Scientist: The site on this phage portal protein from Lactobacillus gallinarum mixes greasy helical surfaces with charged side chains, many of them acidic. How does a small binder accommodate both?

The target sequence is: MAEDISAFLKKNVEDVIKVKEVNIKRFNKPFKIKSLTEDEVTNLRKIATVKTVNRRTGQTTTSTDDDRFSSLIVAKSVVYPDLDNAELQTDYGTPGDPEKLLGKMLRPGEYNKLAEAVMEASDLGESTDDLVEKTKN

The starting minibinder, 64 residues with two helices, is: SIDLKAFLAAALLFGMLLKADEEAEEKGEEGEEAEERRRERKRRRRRLREIRRRYWEEKEKEEQ

Predicted starting complex, target first:
């Protein structure tokens, strides 16, 4: 029977993206973050990809800007405050740059509190533990 | 195959180590112990970058 096909239409499927609140003392309202979908991660990887053409051979090489990729992930995960808000971007001197905006708003420790929450919301704790162990030496 | 979760975790941990260096600098942490912690974080970042590079190379081979 095809009765269940409507159950899989996007309009009838609950949003499975978990929203998590992160309290940072300096702000009177909590930050709200979400996990990222694979499509979002893939898009951010493309944004952070740098293509270089070797002028001698004409060959193209691609690499990921690791610092920017990390920043894009955290910024994309923030659903509140709205980092695309023009007034907020202007107030912090970063018009058109939501990833730089976040870095201007937060102290490094606060930023890492937010990044840890993103890892928790994305269920990355096990992978993080493995990497910490592998990089100790 | 490439483990996307491991790749993403490495990216986030790399960024967090950078922020830890910034925090230490803001606090004015100096001395032998602070320098050792700074070198430790730098070594871990280098290893995380290498791990991500290897995963990336494997993904590119799989996509061909």
């Amino acid at each position: 029977m095809a009765e269940d096909i409507s159950a899989f239409l996007k309009k009838n499927v609950e949003d499975v993206i978990k929203v998590k609140e992160v309290n940072i003392k300096r702000f009177n309202k909590p930050f709200k973050i979400k996990s990222l979908t694979e499509d979002e991660v893939t898009n951010l990887r493309k944004i952070a990809t740098v293509k270089t053409v070797n002028r001698r051979t004409g060959q193209t090489t691609t690499s990921t800007d690791d610092d920017r990729f990390s920043s894009l992930i955290v910024a994309k995960s923030v659903v509140y405050p709205d980092l695309d808000n023009a007034e907020l971007q202007t107030d912090y001197g970063t018009p058109g740059d939501p990833e730089k905006l976040l870095g201007k708003m937060l102290r490094p420790g606060e930023y890492n509190k937010l990044a840890e929450a993103v890892m928790e919301a994305s269920d990355l704790g096990e992978s993080t533990d493995d990497l910490v162990e592998k990089t100790k030496n | 195959s490439i483990d996307l979760k491991a790749f993403l975790a490495a990216a986030l941990l790399f960024g967090m180590l950078l922020k830890a260096d910034e925090e230490a600098e803001e606090k004015g942490e100096e001395g032998e112990e602070a320098e050792e912690r700074r070198r430790e974080r730098k070594r871990r970042r280098r290893r995380l970058r290498e791990i991500r590079r290897r995963y990336w190379e494997e993904k590119e081979k799989e996509e061909q």

Colleague: We can follow that trial by trial, comparing each variant with the current lead, the best design up to that point. All structures and outcomes here are computed predictions, not measurements, and real binding may differ.

Scientist: Tell me plainly whether editing the binder with A9N, R43Q and E60K helps or harms binding.

Colleague: It harms predicted binding. A9, on the first helix, rests against target L124 and S127. On the second, R43 only grazes the target's tail and E60 has no steady partner. The variant cannot be placed reliably. A polar asparagine beside a leucine may be unfavorable, but the edits aren't separated.

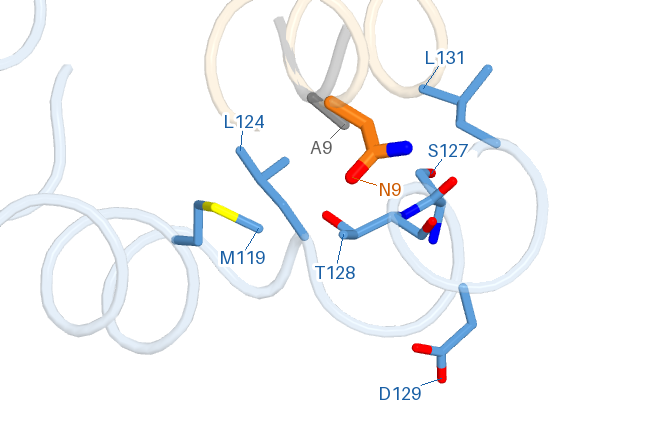
A9N laid onto the earlier pose, with the old side chain gray, the new one orange, and target residues including L124 and S127 blue. Each close-up shows one of several predicted models, with close polar atoms joined by dashes; the text goes by what most predictions agree on, which may be fewer bonds.

Scientist: Do L8R, A9Y and M16Y strengthen binding?

Colleague: No, modelled binding gets far weaker, with no dependable binding arrangement. All three sit on the first helix, where L8 meets target V41 and L124, and M16 lies against target N112, A115 and E116. Burying a charge or crowding in two rings could each be responsible.

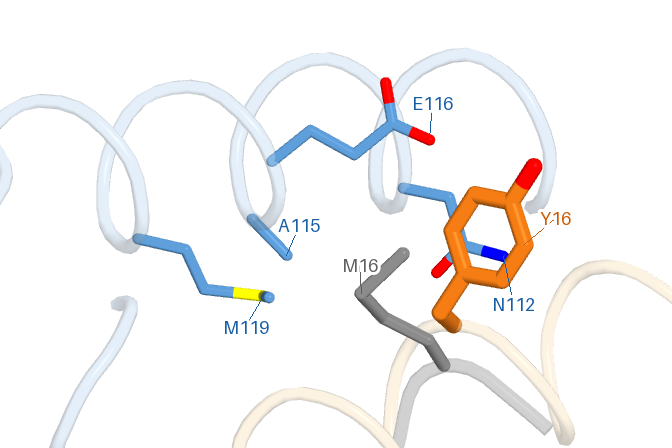
M16Y laid onto the earlier pose, near target N112, A115, E116 and M119.

Scientist: Would the K5I, L12F and E22M variant bind more weakly than the current lead, or more strongly?

Colleague: Far more weakly, the prediction says. In the lead, K5 forms a salt bridge with target D123, L12 nestles among target I73, V118 and M119, and E22 touches target P108. The variant's placement is uncertain, so the missing charge and the bulkier phenylalanine are only suspects.

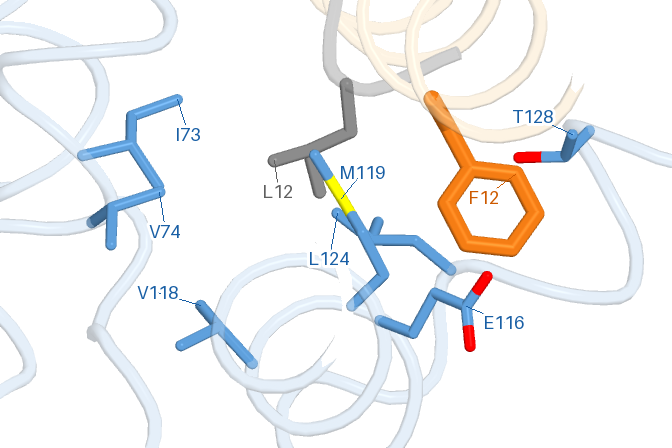
L12F with target I73, V74, V118 and M119.

Scientist: Would F7M, A9V and E60D make it bind less well?

Colleague: No, it is predicted to bind far better, and this becomes the current lead. M7 keeps the contact F7 has with target F69. V9 reaches target M119, T128 and L131, where alanine meets L124 and S127. D60 gains a salt bridge to target R45. Elsewhere, L4 picks up target V41 and M16 picks up target M119, while L8 loses target L124. Fuller hydrophobic packing and the new charge pair plausibly contribute, though no edit earns the credit alone.

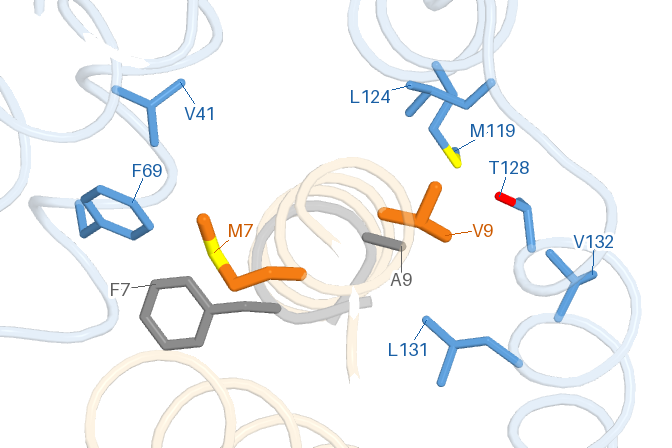
A9V and F7M with target F69, M119, T128 and L131.

Scientist: Does G15Q help or harm?

Colleague: It harms predicted binding greatly, leaving no trustworthy placement. G15, on the first helix, just brushes target S70 and N112. Glycine has only a hydrogen for a side chain, so I infer that it lets the helix approach where glutamine has no room.

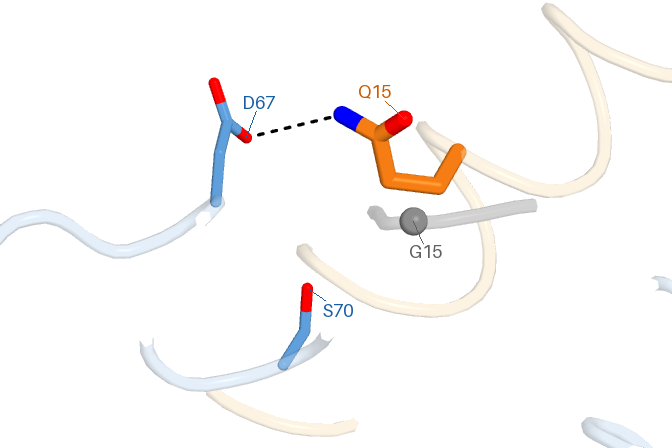
G15Q with target D67 and S70.

Scientist: Does R53D strengthen binding?

Colleague: Yes, predicted binding is stronger, and the edit joins the current lead. Neither residue at this second-helix position holds a steady target contact, so the contacts don't explain the gain. Easing repulsion within the binder's arginine-rich stretch is one possibility.

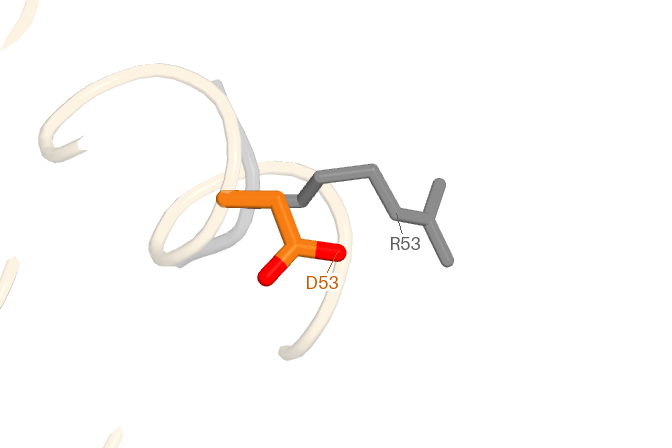
R53D, with no target residue close enough to draw.

Scientist: Would A11L, L12Q and M16S make binding weaker or stronger?

Colleague: Much weaker in the prediction, with no clear way of docking. A11 sits against target F69, with a backbone hydrogen bond to target S70, and leucine might crowd that spot. The other edits put polar groups where L12 and M16 cover target M119 and its neighbors, probably sacrificing hydrophobic packing.

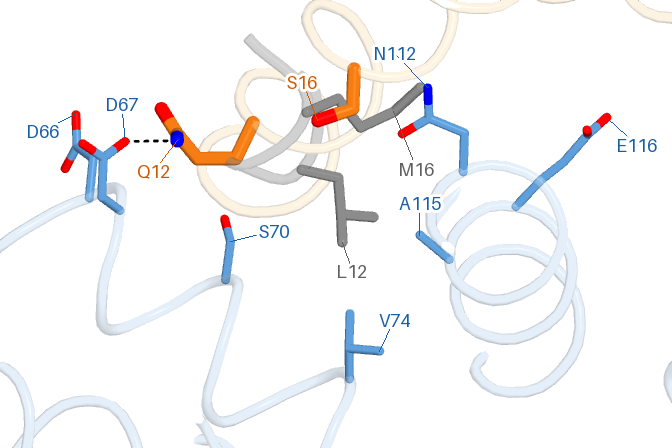
L12Q and M16S with target S70, V74, N112 and A115.

Scientist: Would M16H alone bind less well than the current lead?

Colleague: Yes, it is expected to bind far less well. M16 lies across target N112, A115 and M119 and has a backbone hydrogen bond to N112. Histidine keeps only the packing against N112, and new contacts between binder R47 and target N137 don't compensate. A flexible, nonpolar chain seems to follow this surface better than a rigid, polar ring.

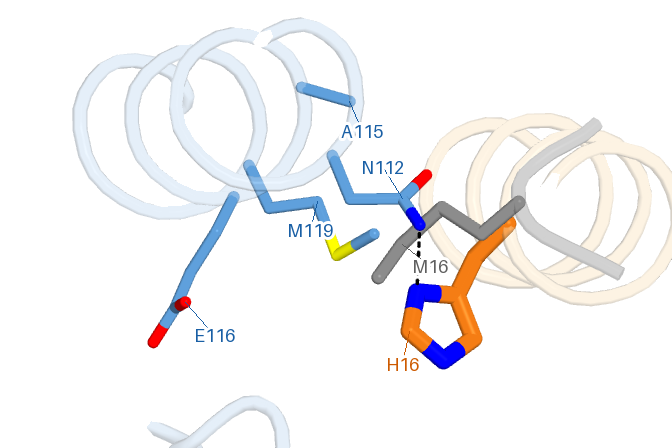
M16H with target N112, A115, E116 and M119.

Scientist: Tell me whether L12N, E26V and D60S help or harm.

Colleague: They harm modelled binding severely, and the variant's position is unresolved. Asparagine brings an amide to the greasy patch under L12, while serine cannot keep D60's salt bridge with target R45. E26 only skims target P108, making it a less likely cause.

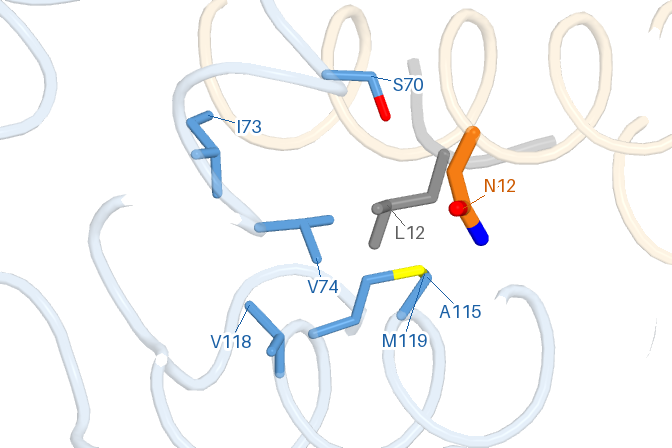
L12N with target I73, V118 and M119.

Scientist: Do L18E, E26N and R52K strengthen binding?

Colleague: No, predicted binding stays about the same, so the lead stands. L18 leans on target D67, and E18 puts a like charge beside it. N26 has no steady partner. K52 preserves the arginine's salt bridge to target D66 and contact with target F69, but loses target T64. Binder E22 gains target P108, so small effects may cancel.

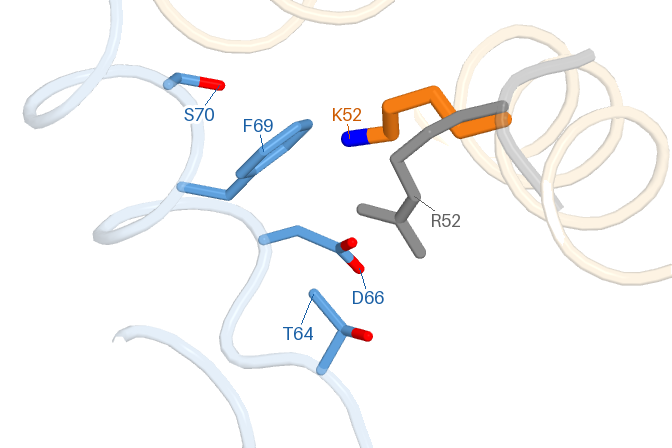
R52K with target T64, D66, F69 and S70.

Scientist: Would the K19V, E23W and W56D variant be a weaker binder or a stronger one?

Colleague: Far weaker, as computed, and it has no reliable pose. In the lead, K19 stretches along target P108, Y111 and N112, E23 touches target P108, and W56 covers target V41 and R45 from the second helix. Shortening the lysine or removing that broad ring could cost packing, and the new tryptophan might not fit.

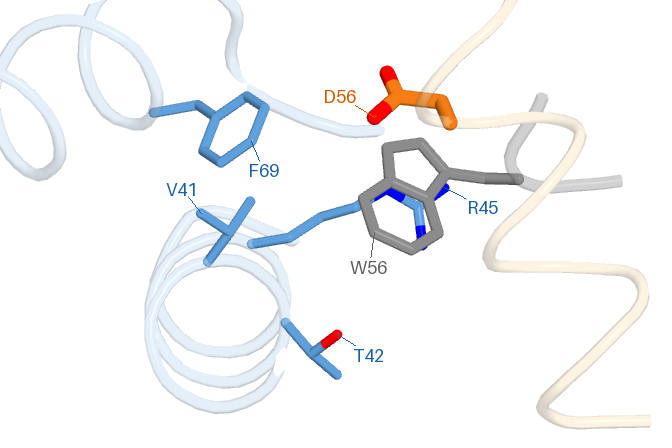
W56D with target V41, T42, R45 and F69.

Scientist: Would E26R bind less well?

Colleague: No, about as well in the prediction, and it isn't kept. The glutamate's glancing touch on target P108 gives way to an arginine with no steady contact, and binder E23 loses P108 too. Tolerating a charge reversal suggests that position 26 is peripheral.

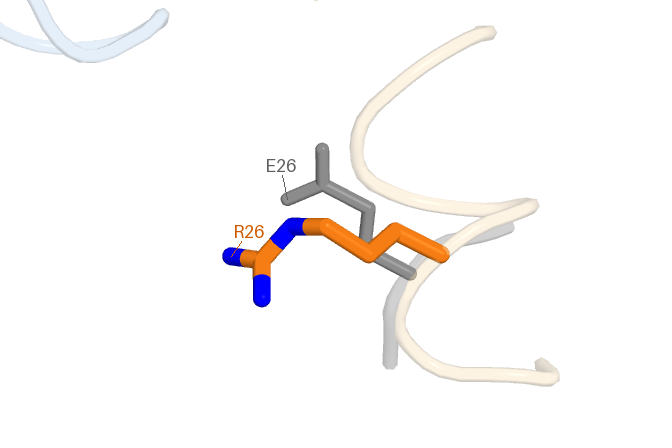
E26R, with the old binder laid onto the new pose and no target residue near enough to draw.

Scientist: Do A11S, L12I and L13F help or harm?

Colleague: They harm predicted binding. Yet S11 keeps the alanine's contacts, I12 keeps the leucine's and adds target A115, and F13 retains target M119 while adding target V132. The contacts don't account for the loss. Serine and isoleucine favor helices less than the residues they replace, which might matter.

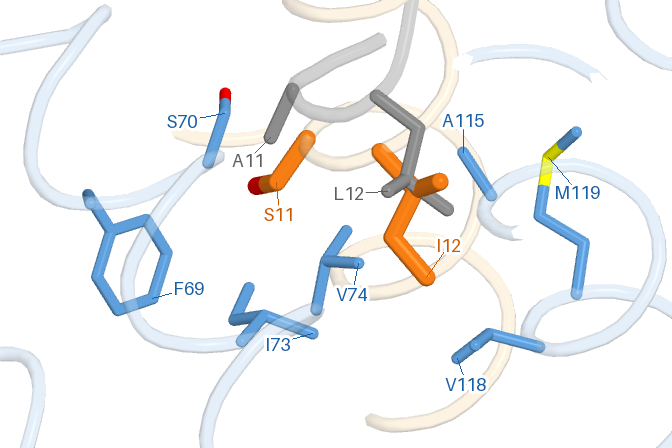
L12I and A11S with target F69, S70, I73, A115 and V118.

Scientist: Do R44M, R49K and R52I strengthen binding?

Colleague: Yes, modelled binding strengthens, and all three second-helix edits enter the current lead. Position 44 has no steady contact before or after, and K49 keeps the salt bridge to target D66. I52 gives up its own bridge to D66 and its packing against target T64 and F69. Meanwhile W56 gains target F69, E26 regains target P108, and D53 comes near the like-charged target D66. Thinning the arginine cluster may let the helix settle better, but the contacts give no clear explanation.

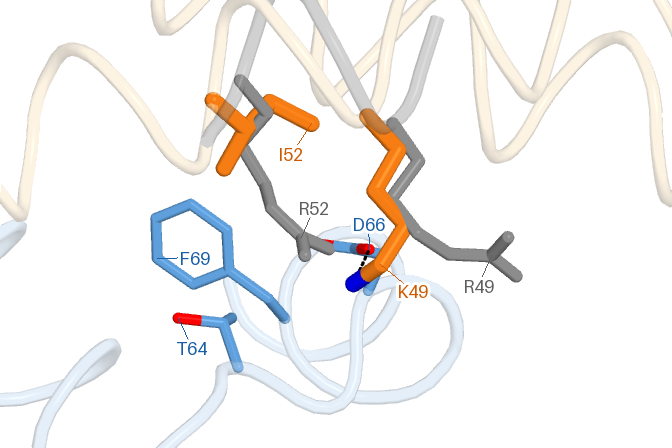
R52I and R49K with target T64, D66 and F69.

Scientist: Would R47E bind more weakly or more strongly?

Colleague: Probably neither; the predictions are roughly equal, and the lead is unchanged. Neither side chain steadily engages the target from this second-helix position, which fits the indifference to charge.

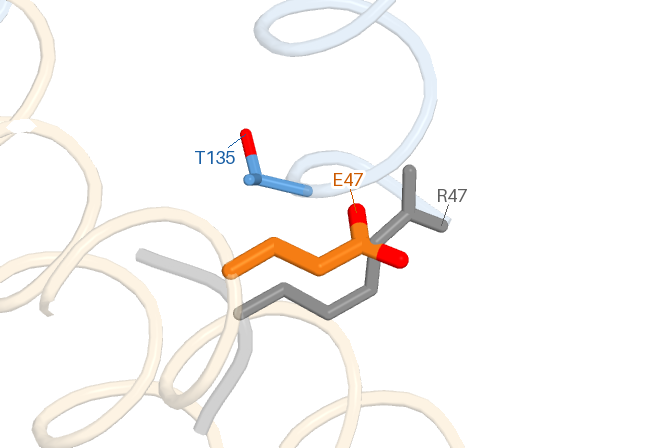
R47E with target T135.

Scientist: Would L12K bind less well than the current lead?

Colleague: Yes, far less well by prediction, with no convincing placement. This edit isolates the leucine that sits among target I73, V118 and M119. Lysine would have to shed water to bury its charge there, a likely heavy penalty. The earlier losses involving this position also fit a preference for leucine's shape and greasiness.

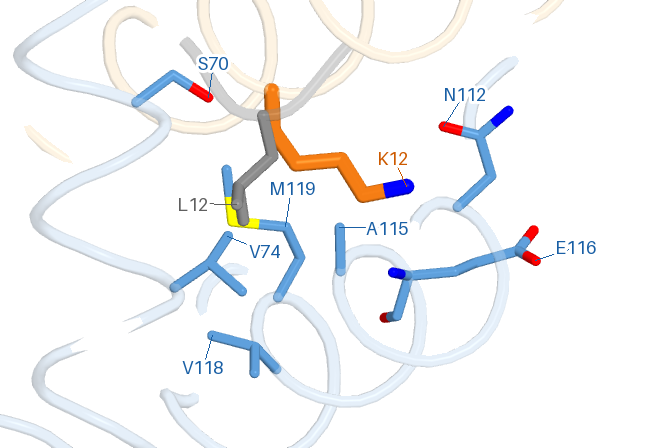
L12K with target V74, A115, V118 and M119.

Scientist: Tell me plainly whether A10L, E26S and R47Y help or harm.

Colleague: Neither, really, as modelled, so they aren't carried forward. L10, like the alanine, only grazes target L131. S26 loses target P108, and Y47 finds no steady partner. Nearby, K5 trades target D123 for L124, and V9 adds target L124 and T128. The larger side chains seem to lie too far out to contribute.

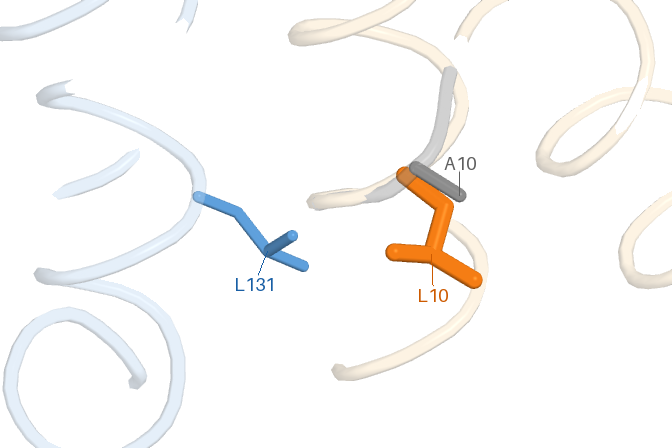
A10L with target L131.

Scientist: Do L4D, E26A and K59L strengthen binding?

Colleague: No, predicted binding gets weaker. L4, early in the first helix, rests on target E38 and V41, whereas D4 sets a negative charge beside E38. K59L removes a salt bridge to that same glutamate. A26 also loses target P108, and W56 loses target V41. Poorer charge matching around target E38 is a reasonable inference, though no edit is isolated.

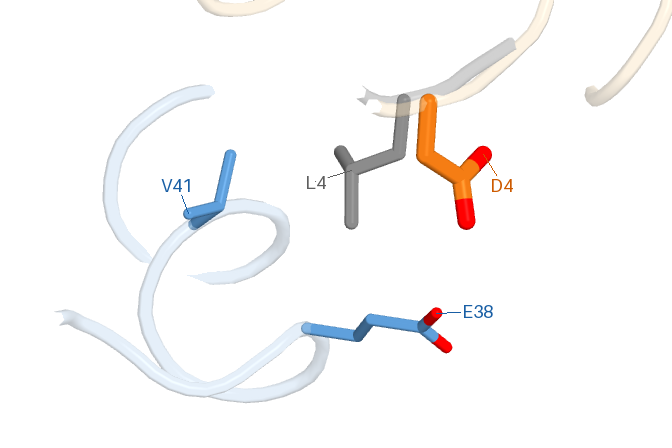
L4D with target E38 and V41.

Scientist: Which design comes out best overall?

Colleague: The one carrying F7M, A9V, R44M, R49K, R52I, R53D and E60D. It is predicted to bind far better than the start, with a confidently modelled interface.

Its sequence is: SIDLKAMLVAALLFGMLLKADEEAEEKGEEGEEAEERRRERKRMRRRLKEIIDRYWEEKDKEEQ

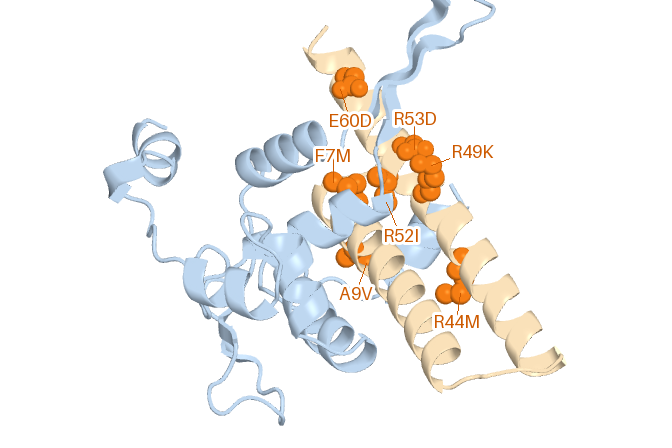
The final complex, with the target pale blue, the binder pale orange and side chains that differ from the start as orange spheres.

Scientist: So what does this target want from a binder?

Colleague: The predictions favor a closely fitted, nonpolar face on the first helix. At its center are leucine at 12 against target I73, V118 and M119, methionine at 16 across target N112 and A115, and a tiny glycine at 15. Single edits support those three. Grouped edits suggest leucines at 4 and 8 by target V41, methionine at 7 and alanine at 11 by target F69, valine at 9 by target M119 and L131, and a long lysine at 19 along target Y111.

On the second helix, they favor tryptophan at 56 over target V41, R45 and F69, flanked by complementary charges: K49 for target D66, K59 for target E38 and D60 for target R45. That evidence also comes from grouped edits. Positions 26 and 47 tolerate charge reversal. The changes to avoid, by these predictions, are charged, polar or oversized replacements in the central nonpolar face, added bulk at 15, and probably an acid facing target E38.